Designing an antibody against a DUF4031 domain-containing protein

The target is a protein containing DUF4031, a domain of unknown function. Its site is largely helical, with contributions from nearby loops and a strand, and it mixes small and hydrophobic side chains with charged ones, notably arginines. The binder is an antibody Fv, made of heavy-chain and light-chain variable domains. All structures and binding effects described here come from computation, and none has been measured.

Target sequence: MTVYIDPPTWPGHGRMWSHLVSDVSFEELHAFAASIGCPLRAFERDHYDVPEARYADAVRAGAREVGSKEIVRRITEAGLRRPKGRPAPPDVGRSALP

Starting antibody: VH: EVQLVESGGGLVQPGGSLRLSCATSGYTAPISILHWMRQAPGKGLEWVAGIITNNGFTSYADSVKGRFTISVDKSKNTLYLQMNSLRAEDTAVYYCARVDFYVSSGKQILSAVWGQGTLVTVSS VL: DIQMTQSPSSLSASVGDRVTITCRASQDIDGNLNWYQQKPGKAPKLLIYYASSLQSGVPSRFSGSGSGTDYTLTISSLQPEDFATYYCQQQRSPELTFGAGTKVEIK

The two are predicted to dock like this:
Amino acid sequence: MTVYIDPPTWPGHGRMWSHLVSDVSFEELHAFAASIGCPLRAFERDHYDVPEARYADAVRAGAREVGSKEIVRRITEAGLRRPKGRPAPPDVGRSALP
Amino acid sequence: EVQLVESGGGLVQPGGSLRLSCATSGYTAPISILHWMRQAPGKGLEWVAGIITNNGFTSYADSVKGRFTISVDKSKNTLYLQMNSLRAEDTAVYYCARVDFYVSSGKQILSAVWGQGTLVTVSS
Amino acid sequence: DIQMTQSPSSLSASVGDRVTITCRASQDIDGNLNWYQQKPGKAPKLLIYYASSLQSGVPSRFSGSGSGTDYTLTISSLQPEDFATYYCQQQRSPELTFGAGTKVEIK
């Protein structure tokens, strides 16, 4: 029952990004992301890419600040991890989750 | 089938308190965002407070911070608004609303259901 | 604190007219804009969500458009049941805000 976010340290498109996840369900993640105005196009398989400008909104709305390894661990343990098959070169700085 | 029914409105003196209730029936979503909205007589709509029922996080309009408290009793499927230190400008019809967000067929969907409102009058 | 400036505050129109209502946000809301209709004595009814998506059961004469800070609700051919007050509302932040409303009256 918790949404998690890592620090906005991932570069892309001239700005910095965080990863936003839920360890409960994608339904919770979509509802939380929508409540802070994140578009569906920012959703990437198992997380939302959140620009630095929205990071404070996410924390204020109850996202728990954690490190990126903990994000991966929590969604893996919840059965929600959806890794990409083969990594593509990042040109937007998104989907940096291992 | 989702219905929201407000109660608890009435006449109260400035500085007084009221507790509004919003009963839901016939439906329990696994994830809900519940709101209180209000509308002063002859005026527009104003958001008052919201609560994410899954994690209990709340947000408030600046005009009510420190005076109003939003809460949910999940066992009773009831949303509350505790209103303290009431002022004349708090006079309004108060609505509860439930907003659901989900994805269907690759599109974001928003659903919003409102109650019919309960009148709060703050007057000497 | 996202301010929503809605224009006009009221308008008079005849059945069959094309009606346009505008809403401007104080900052980019990235399409996170809803339109509501409210008739006297009734709760608001959602018409359009995410700027342009029509709610189920809403007639196709209603449409929404816009991006960034500027949004528009259009009623292509006004009907007698469309005389009401219309509000825009942003969903970009957890702190929701509404426009002041546009009252559409019979000419």
């Amino acid at each position: 029952m918790t949404v998690y976010i890592d620090p906005p340290t991932w570069p892309g498109h001239g700005r910095m990004w965080s990863h936003l996840v839920s360890d409960v369900s994608f339904e919770e993640l979509h509802a939380f992301a929508a409540s802070i105005g994140c578009p569906l196009r920012a959703f990437e398989r198992d997380h939302y890419d959140v620009p630095e400008a929205r990071y404070a909104d996410a924390v204020r709305a109850g996202a728990r600040e954690v490190g990126s390894k903990e994000i991966v661990r929590r969604i893996t343990e919840a059965g929600l991890r959806r890794p990409k098959g083969r990594p593509a070169p990042p040109d937007v700085g998104r989907s940096a989750l291992p | 089938e989702v219905q929201l029914v407000e109660s608890g409105g009435g006449l109260v003196q400035p500085g007084g308190s009221l507790r509004l209730s919003c009963a839901t029936s016939g439906y329990t979503a696994p994830i809900s965002i519940l709101h209180w909205m209000r509308q002063a007589p002859g005026k527009g709509l104003e958001w008052v407070a919201g609560i994410i029922t899954n994690n209990g996080f709340t947000s408030y309009a600046d005009s009510v911070k420190g005076r109003f408290t939003i809460s949910v009793d999940k066992s009773k499927n009831t949303l509350y608004l505790q209103m303290n230190s009431l002022r004349a400008e708090d006079t309004a019809v108060y609505y509860c609303a439930r907003v659901d967000f989900y994805v269907s067929s690759g599109k974001q969907i928003l659903s919003a259901v409102w109650g019919q409102g309960t009148l709060v009058t703050v007057s000497s | 604190d996202i301010q929503m400036t809605q224009s006009p505050s009221s308008l008079s129109a005849s059945v069959g007219d094309r009606v346009t209502i505008t809403c401007r946000a104080s900052q980019d809301i990235d399409g996170n804009l809803n339109w509501y209709q409210q008739k006297p004595g009734k709760a608001p009814k959602l018409l359009i969500y995410y700027a342009s998506s029509l709610q189920s059961g809403v007639p196709s004469r209603f449409s929404g458009s816009g991006s960034g800070t500027d949004y528009t609700l259009t009623i292509s051919s006004l009907q007698p049941e469309d005389f009401a007050t219309y509000y825009c509302q942003q969903q970009r932040s957890p702190e929701l805000t509404f426009g002041a409303g546009t009252k559409v009256e019979i000419k």

Residues are numbered sequentially along each chain, so the numbers do not follow a standard antibody scheme. In the starting model, the heavy-chain binding loops (CDRs) meet the target around H30, A31, A34 and L40, and at M1, A61 and G62. The light-chain loops meet target G37, R41, R54, D57 and R60. Each variant is built on and compared with the current lead, the best design so far, which at first is the starting antibody.

1. Q: What does the light-chain swap D30G, in CDR-L1, do to the starting antibody?

A: It is predicted to weaken binding. The aspartate forms a salt bridge with target R41, whereas glycine has no side chain and keeps no stable contact. Light-chain Y50 gains a hydrogen bond to the backbone of target A34, but this apparently does not make up for the lost charge pair. The swap is dropped.

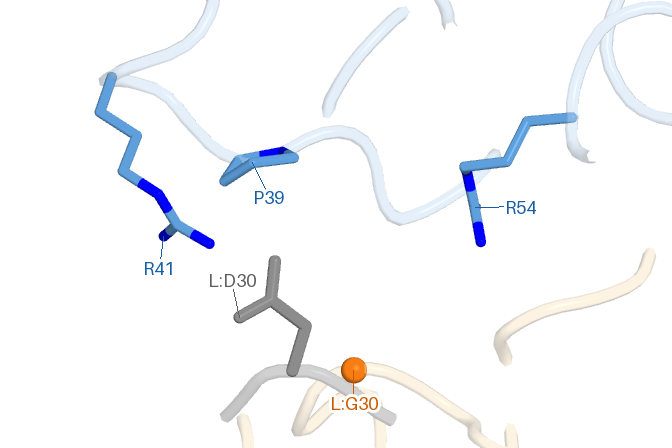
Light-chain D30G near target P39, R41 and R54, with the old side chain in gray, the new in orange and target residues in blue. Here and below, any dashes link polar atoms that lie close in one sampled model; only those that persist from model to model count as bonds in the text.

2. Q: How does heavy-chain I31Y, in CDR-H1, fare?

A: Predicted affinity is about the same. Isoleucine rests against target A31, and the larger tyrosine touches both A31 and F32. The position seems to have room for a ring without profiting from it, so the current lead keeps isoleucine.

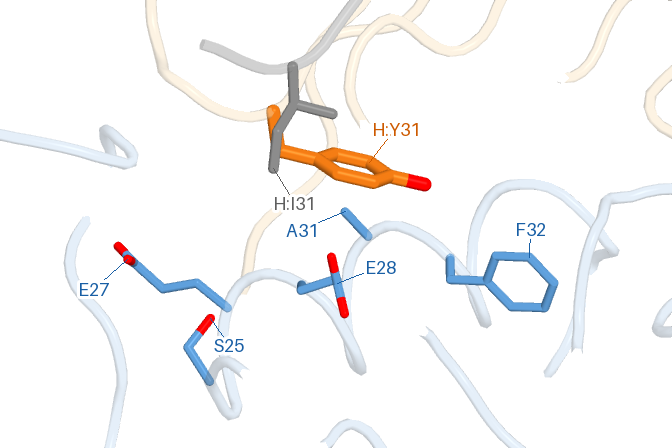
Heavy-chain I31Y with target E27, A31 and F32.

3. Q: What follows from light-chain R92G, in CDR-L3?

A: The modelled interaction is essentially unchanged. Arginine forms a salt bridge with target D57 but also lies against target R54, another positive charge. Glycine gives up both the attraction and the repulsion and hydrogen-bonds to R54 through its backbone, while light-chain P94 settles against target D57. Gains and losses plausibly cancel, and the swap is not kept.

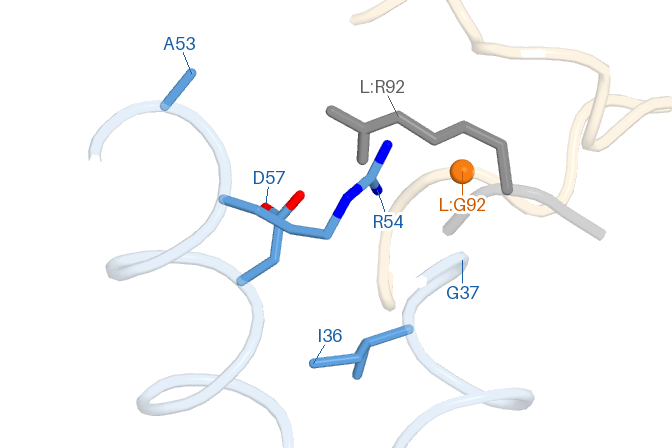
Light-chain R92G with target G37, R54 and D57.

4. Q: What is the effect of light-chain D30I?

A: This variant scores far below the current lead. Isoleucine leans on target R54 in place of the salt bridge to R41, and the antibody shifts on the target. Light-chain N32 loses its hydrogen bond to the target G37 backbone, and light-chain R92 no longer lies against R54. With glycine also unfavorable here, the likely lesson is that this arginine-rich patch suits a negative charge. D30 stays.

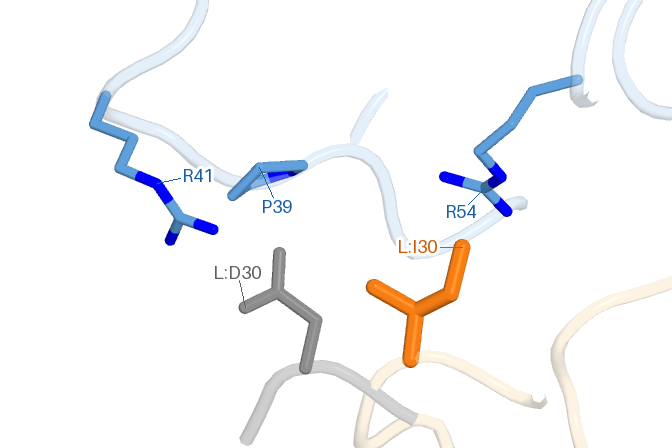
Light-chain D30I with target P39, R41 and R54.

5. Q: What happens when heavy-chain F101I, in CDR-H3, is paired with light-chain N32W, in CDR-L1?

A: The pair is predicted to impair binding severely. In the current lead, heavy-chain F101 covers target A31 and A34, and light-chain N32 sits against target G37 and hydrogen-bonds to its backbone. The variant cannot be placed reliably on the target, so its contacts are unknown. Losing a flat ring over the alanines or crowding the glycine with tryptophan could each be responsible. Neither swap is kept.

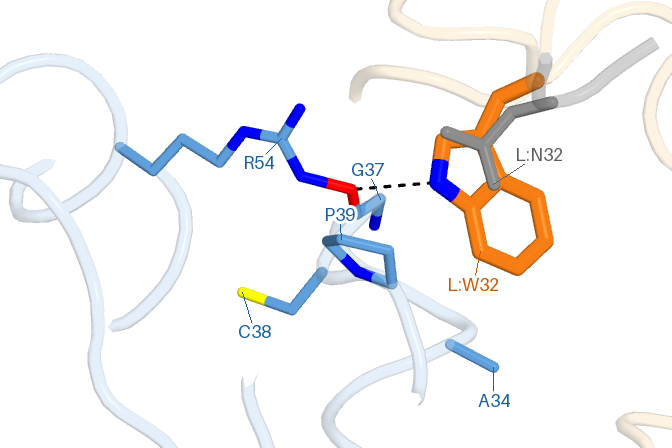
Light-chain N32W with target A34, G37 and P39.

6. Q: How does heavy-chain I31A do together with light-chain P94I, in CDR-L3?

A: Predicted affinity is much lower. Beforehand, heavy-chain I31 contacts target A31, and light-chain P94 only grazes target R60 and A61. Afterwards, the model gives no trustworthy arrangement of the complex. Alanine offers less hydrophobic surface, and replacing proline may alter the loop's shape, but the two effects cannot be separated. The current lead stands.

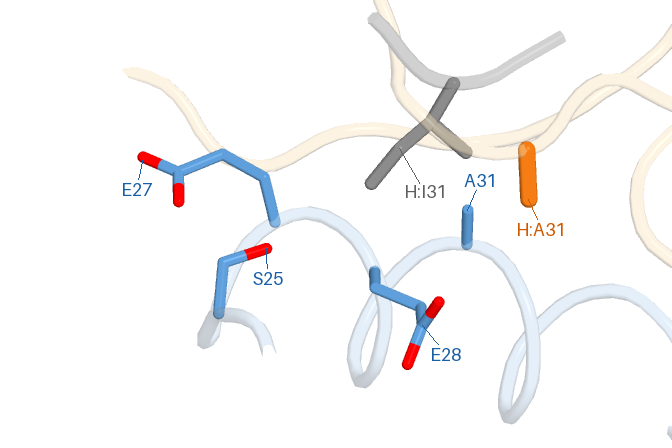
Heavy-chain I31A with target E27, E28 and A31.

7. Q: What does light-chain R92S do?

A: The modelled interaction gets stronger. Serine gives up the salt bridge to target D57, removes the like charge beside target R54, and hydrogen-bonds to R54 through both backbone and side chain. Light-chain P94 comes against target D57, while heavy-chain N54 loses contact with target M1. Glycine also removed the charge but brought no gain, so the hydroxyl's hydrogen bond probably makes the difference. This variant becomes the current lead.

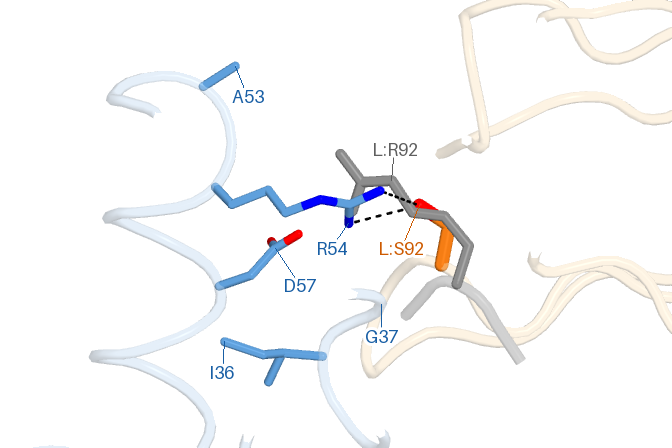
Light-chain R92S with target G37, R54 and D57.

8. Q: What comes of light-chain S92E at that same position?

A: Binding is predicted to weaken sharply. Glutamate replaces serine's hydrogen bonds to target R54 with a salt bridge, which looks reasonable, so the contacts alone do not explain the size of the drop. The longer side chain may fit poorly, or its charge may sit uneasily near target D57. S92 is retained.

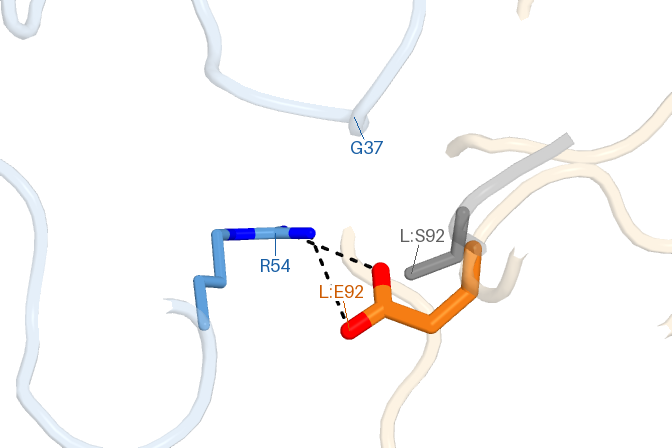
Light-chain S92E with target G37 and R54.

9. Q: How does heavy-chain Q108W, in CDR-H3, fare alongside light-chain E95L, in CDR-L3?

A: The combination scores far below the current lead. Heavy-chain Q108 hydrogen-bonds to the target C38 backbone and lies against P39 and L40, while light-chain E95 forms a salt bridge with target R60. No dependable binding geometry emerges for the variant. Leucine cannot pair with a charge and tryptophan may be too bulky, but either could account for the result. Both swaps are discarded.

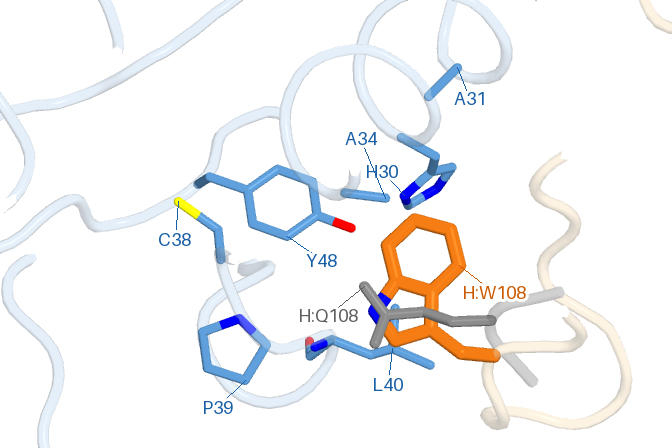
Heavy-chain Q108W with target C38, P39, L40 and Y48.

10. Q: What results from heavy-chain V103A, in CDR-H3, with light-chain P94F?

A: The modelled interaction gets much weaker. In the current lead, heavy-chain V103 nestles against target H30 and L40, and light-chain P94 against target D57. How the variant would dock is uncertain. Alanine may leave the hydrophobic spot underfilled, or phenylalanine may fit badly among charged neighbors. Neither swap is tested alone, and neither goes forward.

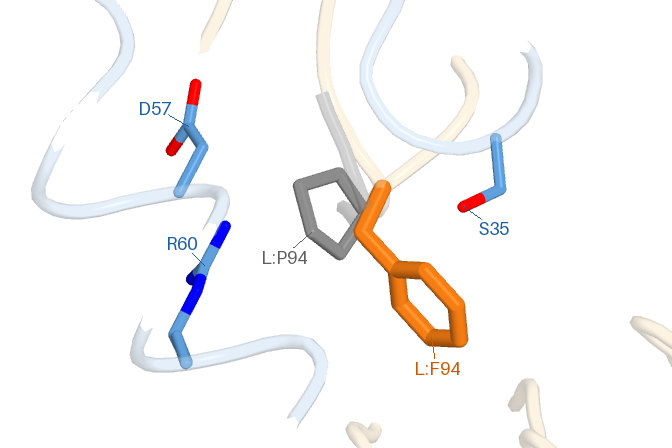
Light-chain P94F with target S35, D57 and R60.

11. Q: What is the outcome of heavy-chain F57Y, in CDR-H2?

A: The variant scores level with the current lead. Tyrosine keeps phenylalanine's contacts with target A61 and G62 and also reaches R60, while heavy-chain N55 comes to touch target M1. The added hydroxyl finds no hydrogen-bond partner on the target, which may be why nothing is gained. F57 stays.

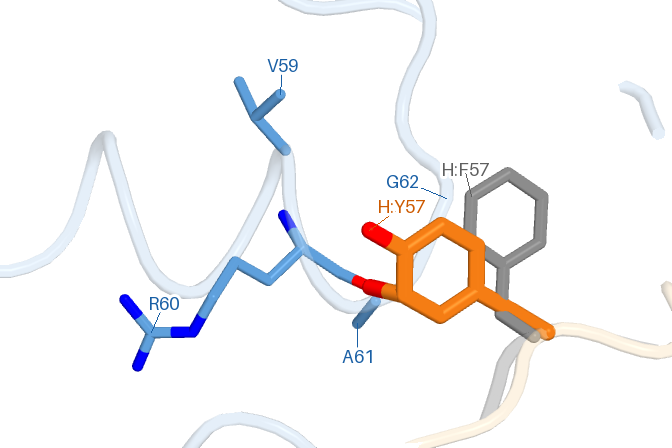
Heavy-chain F57Y with target R60, A61 and G62.

12. Q: What do heavy-chain V103F and Q108Y, both in CDR-H3, do together?

A: They are predicted to improve binding. Phenylalanine meets target H30 and L40, as valine does, but with a larger surface. Tyrosine preserves glutamine's contacts with target P39 and L40 and the hydrogen bond to the C38 backbone, then extends to H30 and A34 and hydrogen-bonds to target Y48. Elsewhere, heavy-chain N54 and N55 touch target M1, and light-chain D30 gains a salt bridge with target R54. The rings probably fill this patch better, though the credit belongs to the pair. Both enter the current lead.

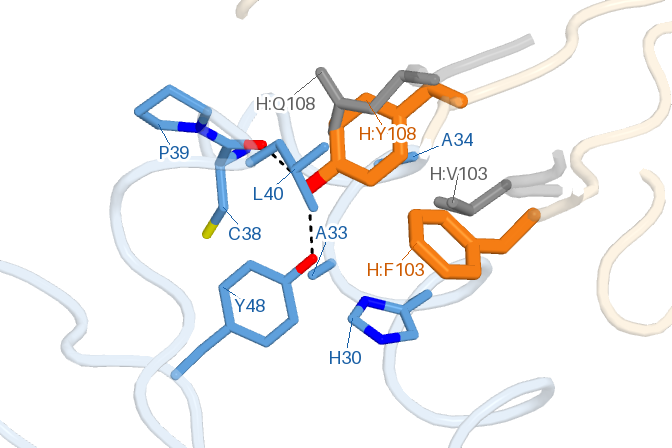
Heavy-chain Q108Y and V103F with target H30, A34, C38, P39, L40 and Y48.

13. Q: How do light-chain S93R and P94I, neighbors in CDR-L3, affect the design?

A: Predicted affinity is higher. Serine only brushes target D57, whereas arginine forms a salt bridge with it, despite coming near the positive target R60. Isoleucine gives up proline's contact with D57 and just skims R60. Heavy-chain I31 gains contact with target S35, heavy-chain N55 trades target M1 for a hydrogen bond to the R60 backbone, and heavy-chain F57 leaves target A61. The salt bridge is a plausible cause, but it is not isolated. P94I also appears in variant 6, so its effect may depend on context, or heavy-chain I31A may be the problem there. Both swaps are carried forward.

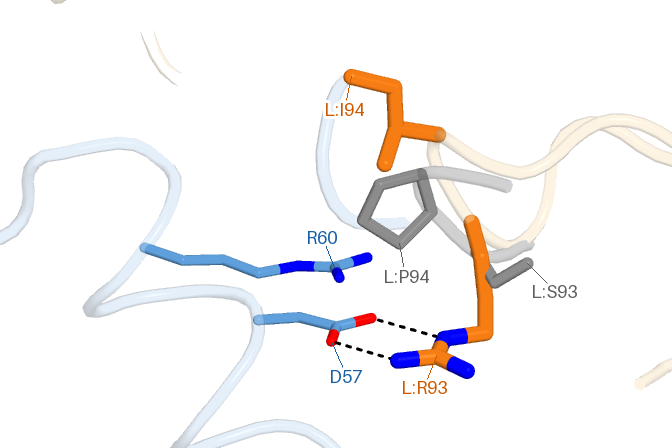
Light-chain S93R and P94I with target D57 and R60.

14. Q: What happens with heavy-chain Y108Q and light-chain R93S, which restore the starting residues?

A: The modelled interaction gets weaker. Glutamine still touches target A34 and L40 and hydrogen-bonds to Y48 and the C38 backbone, even adding a bond to the L40 backbone, but it loses the ring's contacts with H30 and P39. Serine gives up the salt bridge to target D57, and light-chain S92 loses a hydrogen bond to target R54. Lost packing and lost charge pairing may both contribute. The current lead is unchanged.

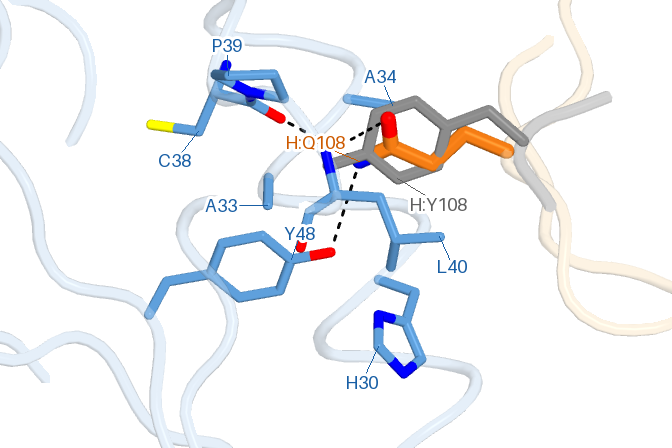
Heavy-chain Y108Q with target H30, A34, C38, P39, L40 and Y48.

15. Q: What about heavy-chain I31N combined with light-chain R93S?

A: Binding is predicted to be greatly impaired. Heavy-chain I31 by now touches target M1, A31, F32 and S35, while asparagine makes only glancing contact with the last three. Serine again loses the salt bridge to target D57. Also gone are the heavy-chain P30 contact with target A31, a light-chain S92 hydrogen bond to target R54, and the light-chain E95 salt bridge with target R60. A polar residue probably suits the mostly nonpolar patch poorly, although R93S may share the blame. Neither swap is adopted.

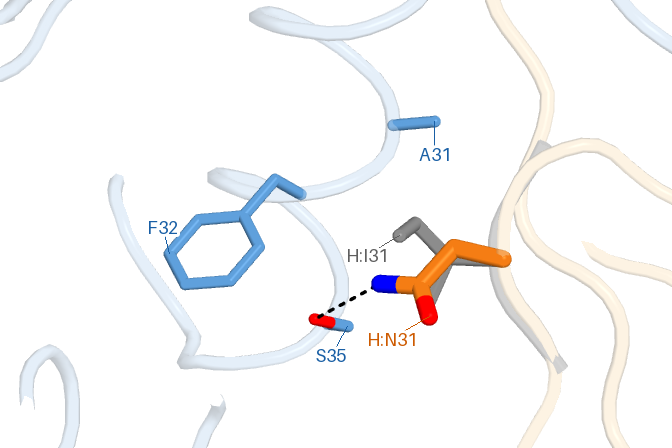
Heavy-chain I31N with target A31, F32 and S35, with the old binder laid onto the new pose.

16. Q: What is the effect of heavy-chain Y102L, in CDR-H3, with light-chain Y50F, in CDR-L2?

A: Predicted affinity hardly moves. Heavy-chain Y102 has no lasting target contact, and leucine only brushes target A31. Light-chain position 50 grazes target A34 with or without its hydroxyl. Both positions seem peripheral, and the current lead keeps its tyrosines.

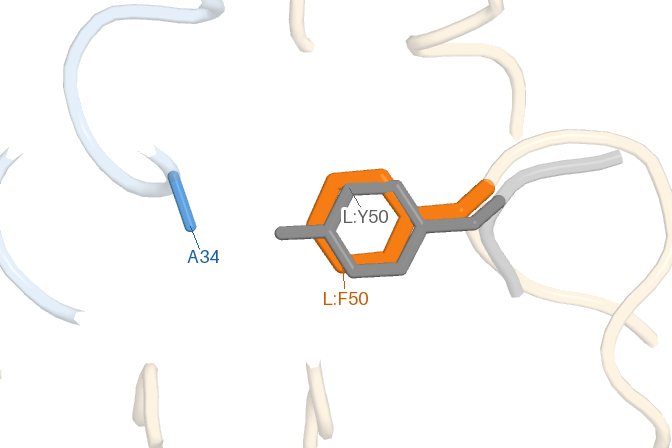
Light-chain Y50F with target A34.

17. Q: How does heavy-chain Y108V fare with light-chain N32Q?

A: This variant scores below the current lead. Valine touches only target A34, giving up tyrosine's wider packing and its hydrogen bonds to target C38 and Y48. Glutamine still lies against target G37 but misses asparagine's hydrogen bond to its backbone. Light-chain D30 loses its salt bridge with target R54, and heavy-chain I31 loses target S35. Light-chain I94 gains contact with target D57, but light-chain E95 comes near that same negative charge. Both swaps remove hydrogen bonds, so either may matter, and neither is kept.

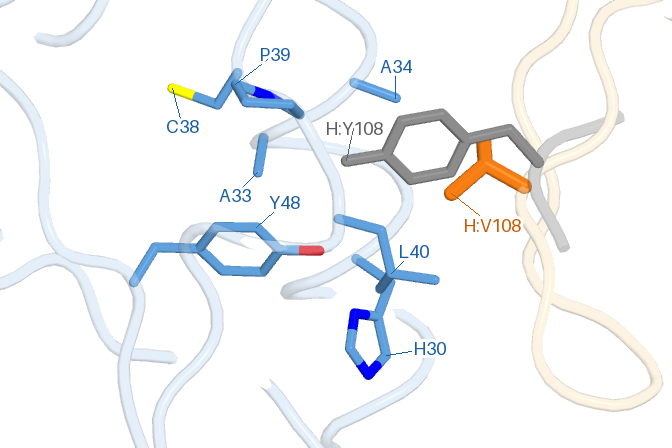
Heavy-chain Y108V with target H30, A34, C38, P39, L40 and Y48.

The best design overall is variant 13, carrying heavy-chain V103F and Q108Y and light-chain R92S, S93R and P94I. Its predicted binding is far stronger than the starting antibody's, and its interface is modelled with confidence.

Final antibody: VH: EVQLVESGGGLVQPGGSLRLSCATSGYTAPISILHWMRQAPGKGLEWVAGIITNNGFTSYADSVKGRFTISVDKSKNTLYLQMNSLRAEDTAVYYCARVDFYFSSGKYILSAVWGQGTLVTVSS VL: DIQMTQSPSSLSASVGDRVTITCRASQDIDGNLNWYQQKPGKAPKLLIYYASSLQSGVPSRFSGSGSGTDYTLTISSLQPEDFATYYCQQQSRIELTFGAGTKVEIK

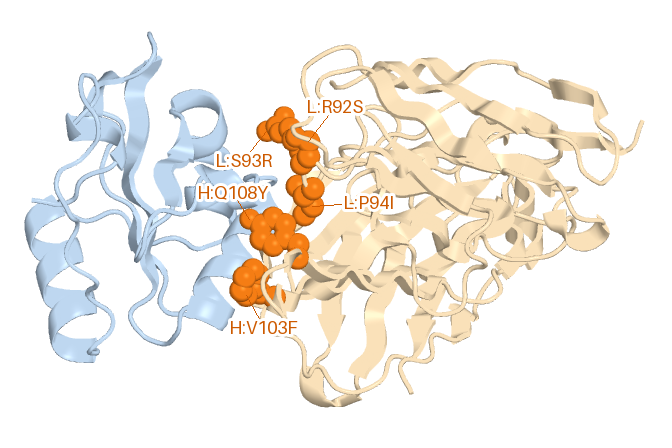
The whole final complex, with the target in pale blue, the binder in pale orange and side chains that differ from the start as orange spheres.

What does this target want from a binder? Over target H30, A34, P39 and L40, the predictions favor aromatic side chains: heavy-chain F101, F103 and Y108, the last also hydrogen-bonding to target Y48 and the C38 backbone. Near target A31 and F32, they favor a sizeable hydrophobic residue at heavy-chain 31, where isoleucine and tyrosine do about equally well. Phenylalanine and tyrosine are similarly interchangeable at heavy-chain 57.

On the charged side, the predictions favor light-chain D30 facing target R41 and R54, a small hydrogen-bonding light-chain S92 beside R54, and light-chain N32 at the target G37 backbone. They also favor light-chain R93, together with I94, opposite target D57, and keeping light-chain E95 opposite target R60. Single swaps support the choices at light-chain 30 and 92, while the others on this side rest on paired swaps.

The predictions argue against removing the acid at light-chain 30 or placing either charge at light-chain 92. More tentatively, they argue against shrinking heavy-chain 31, 101, 103 or 108, and against tryptophan at light-chain 32 or heavy-chain 108. An added contact, even a salt bridge, does not by itself mean higher predicted affinity.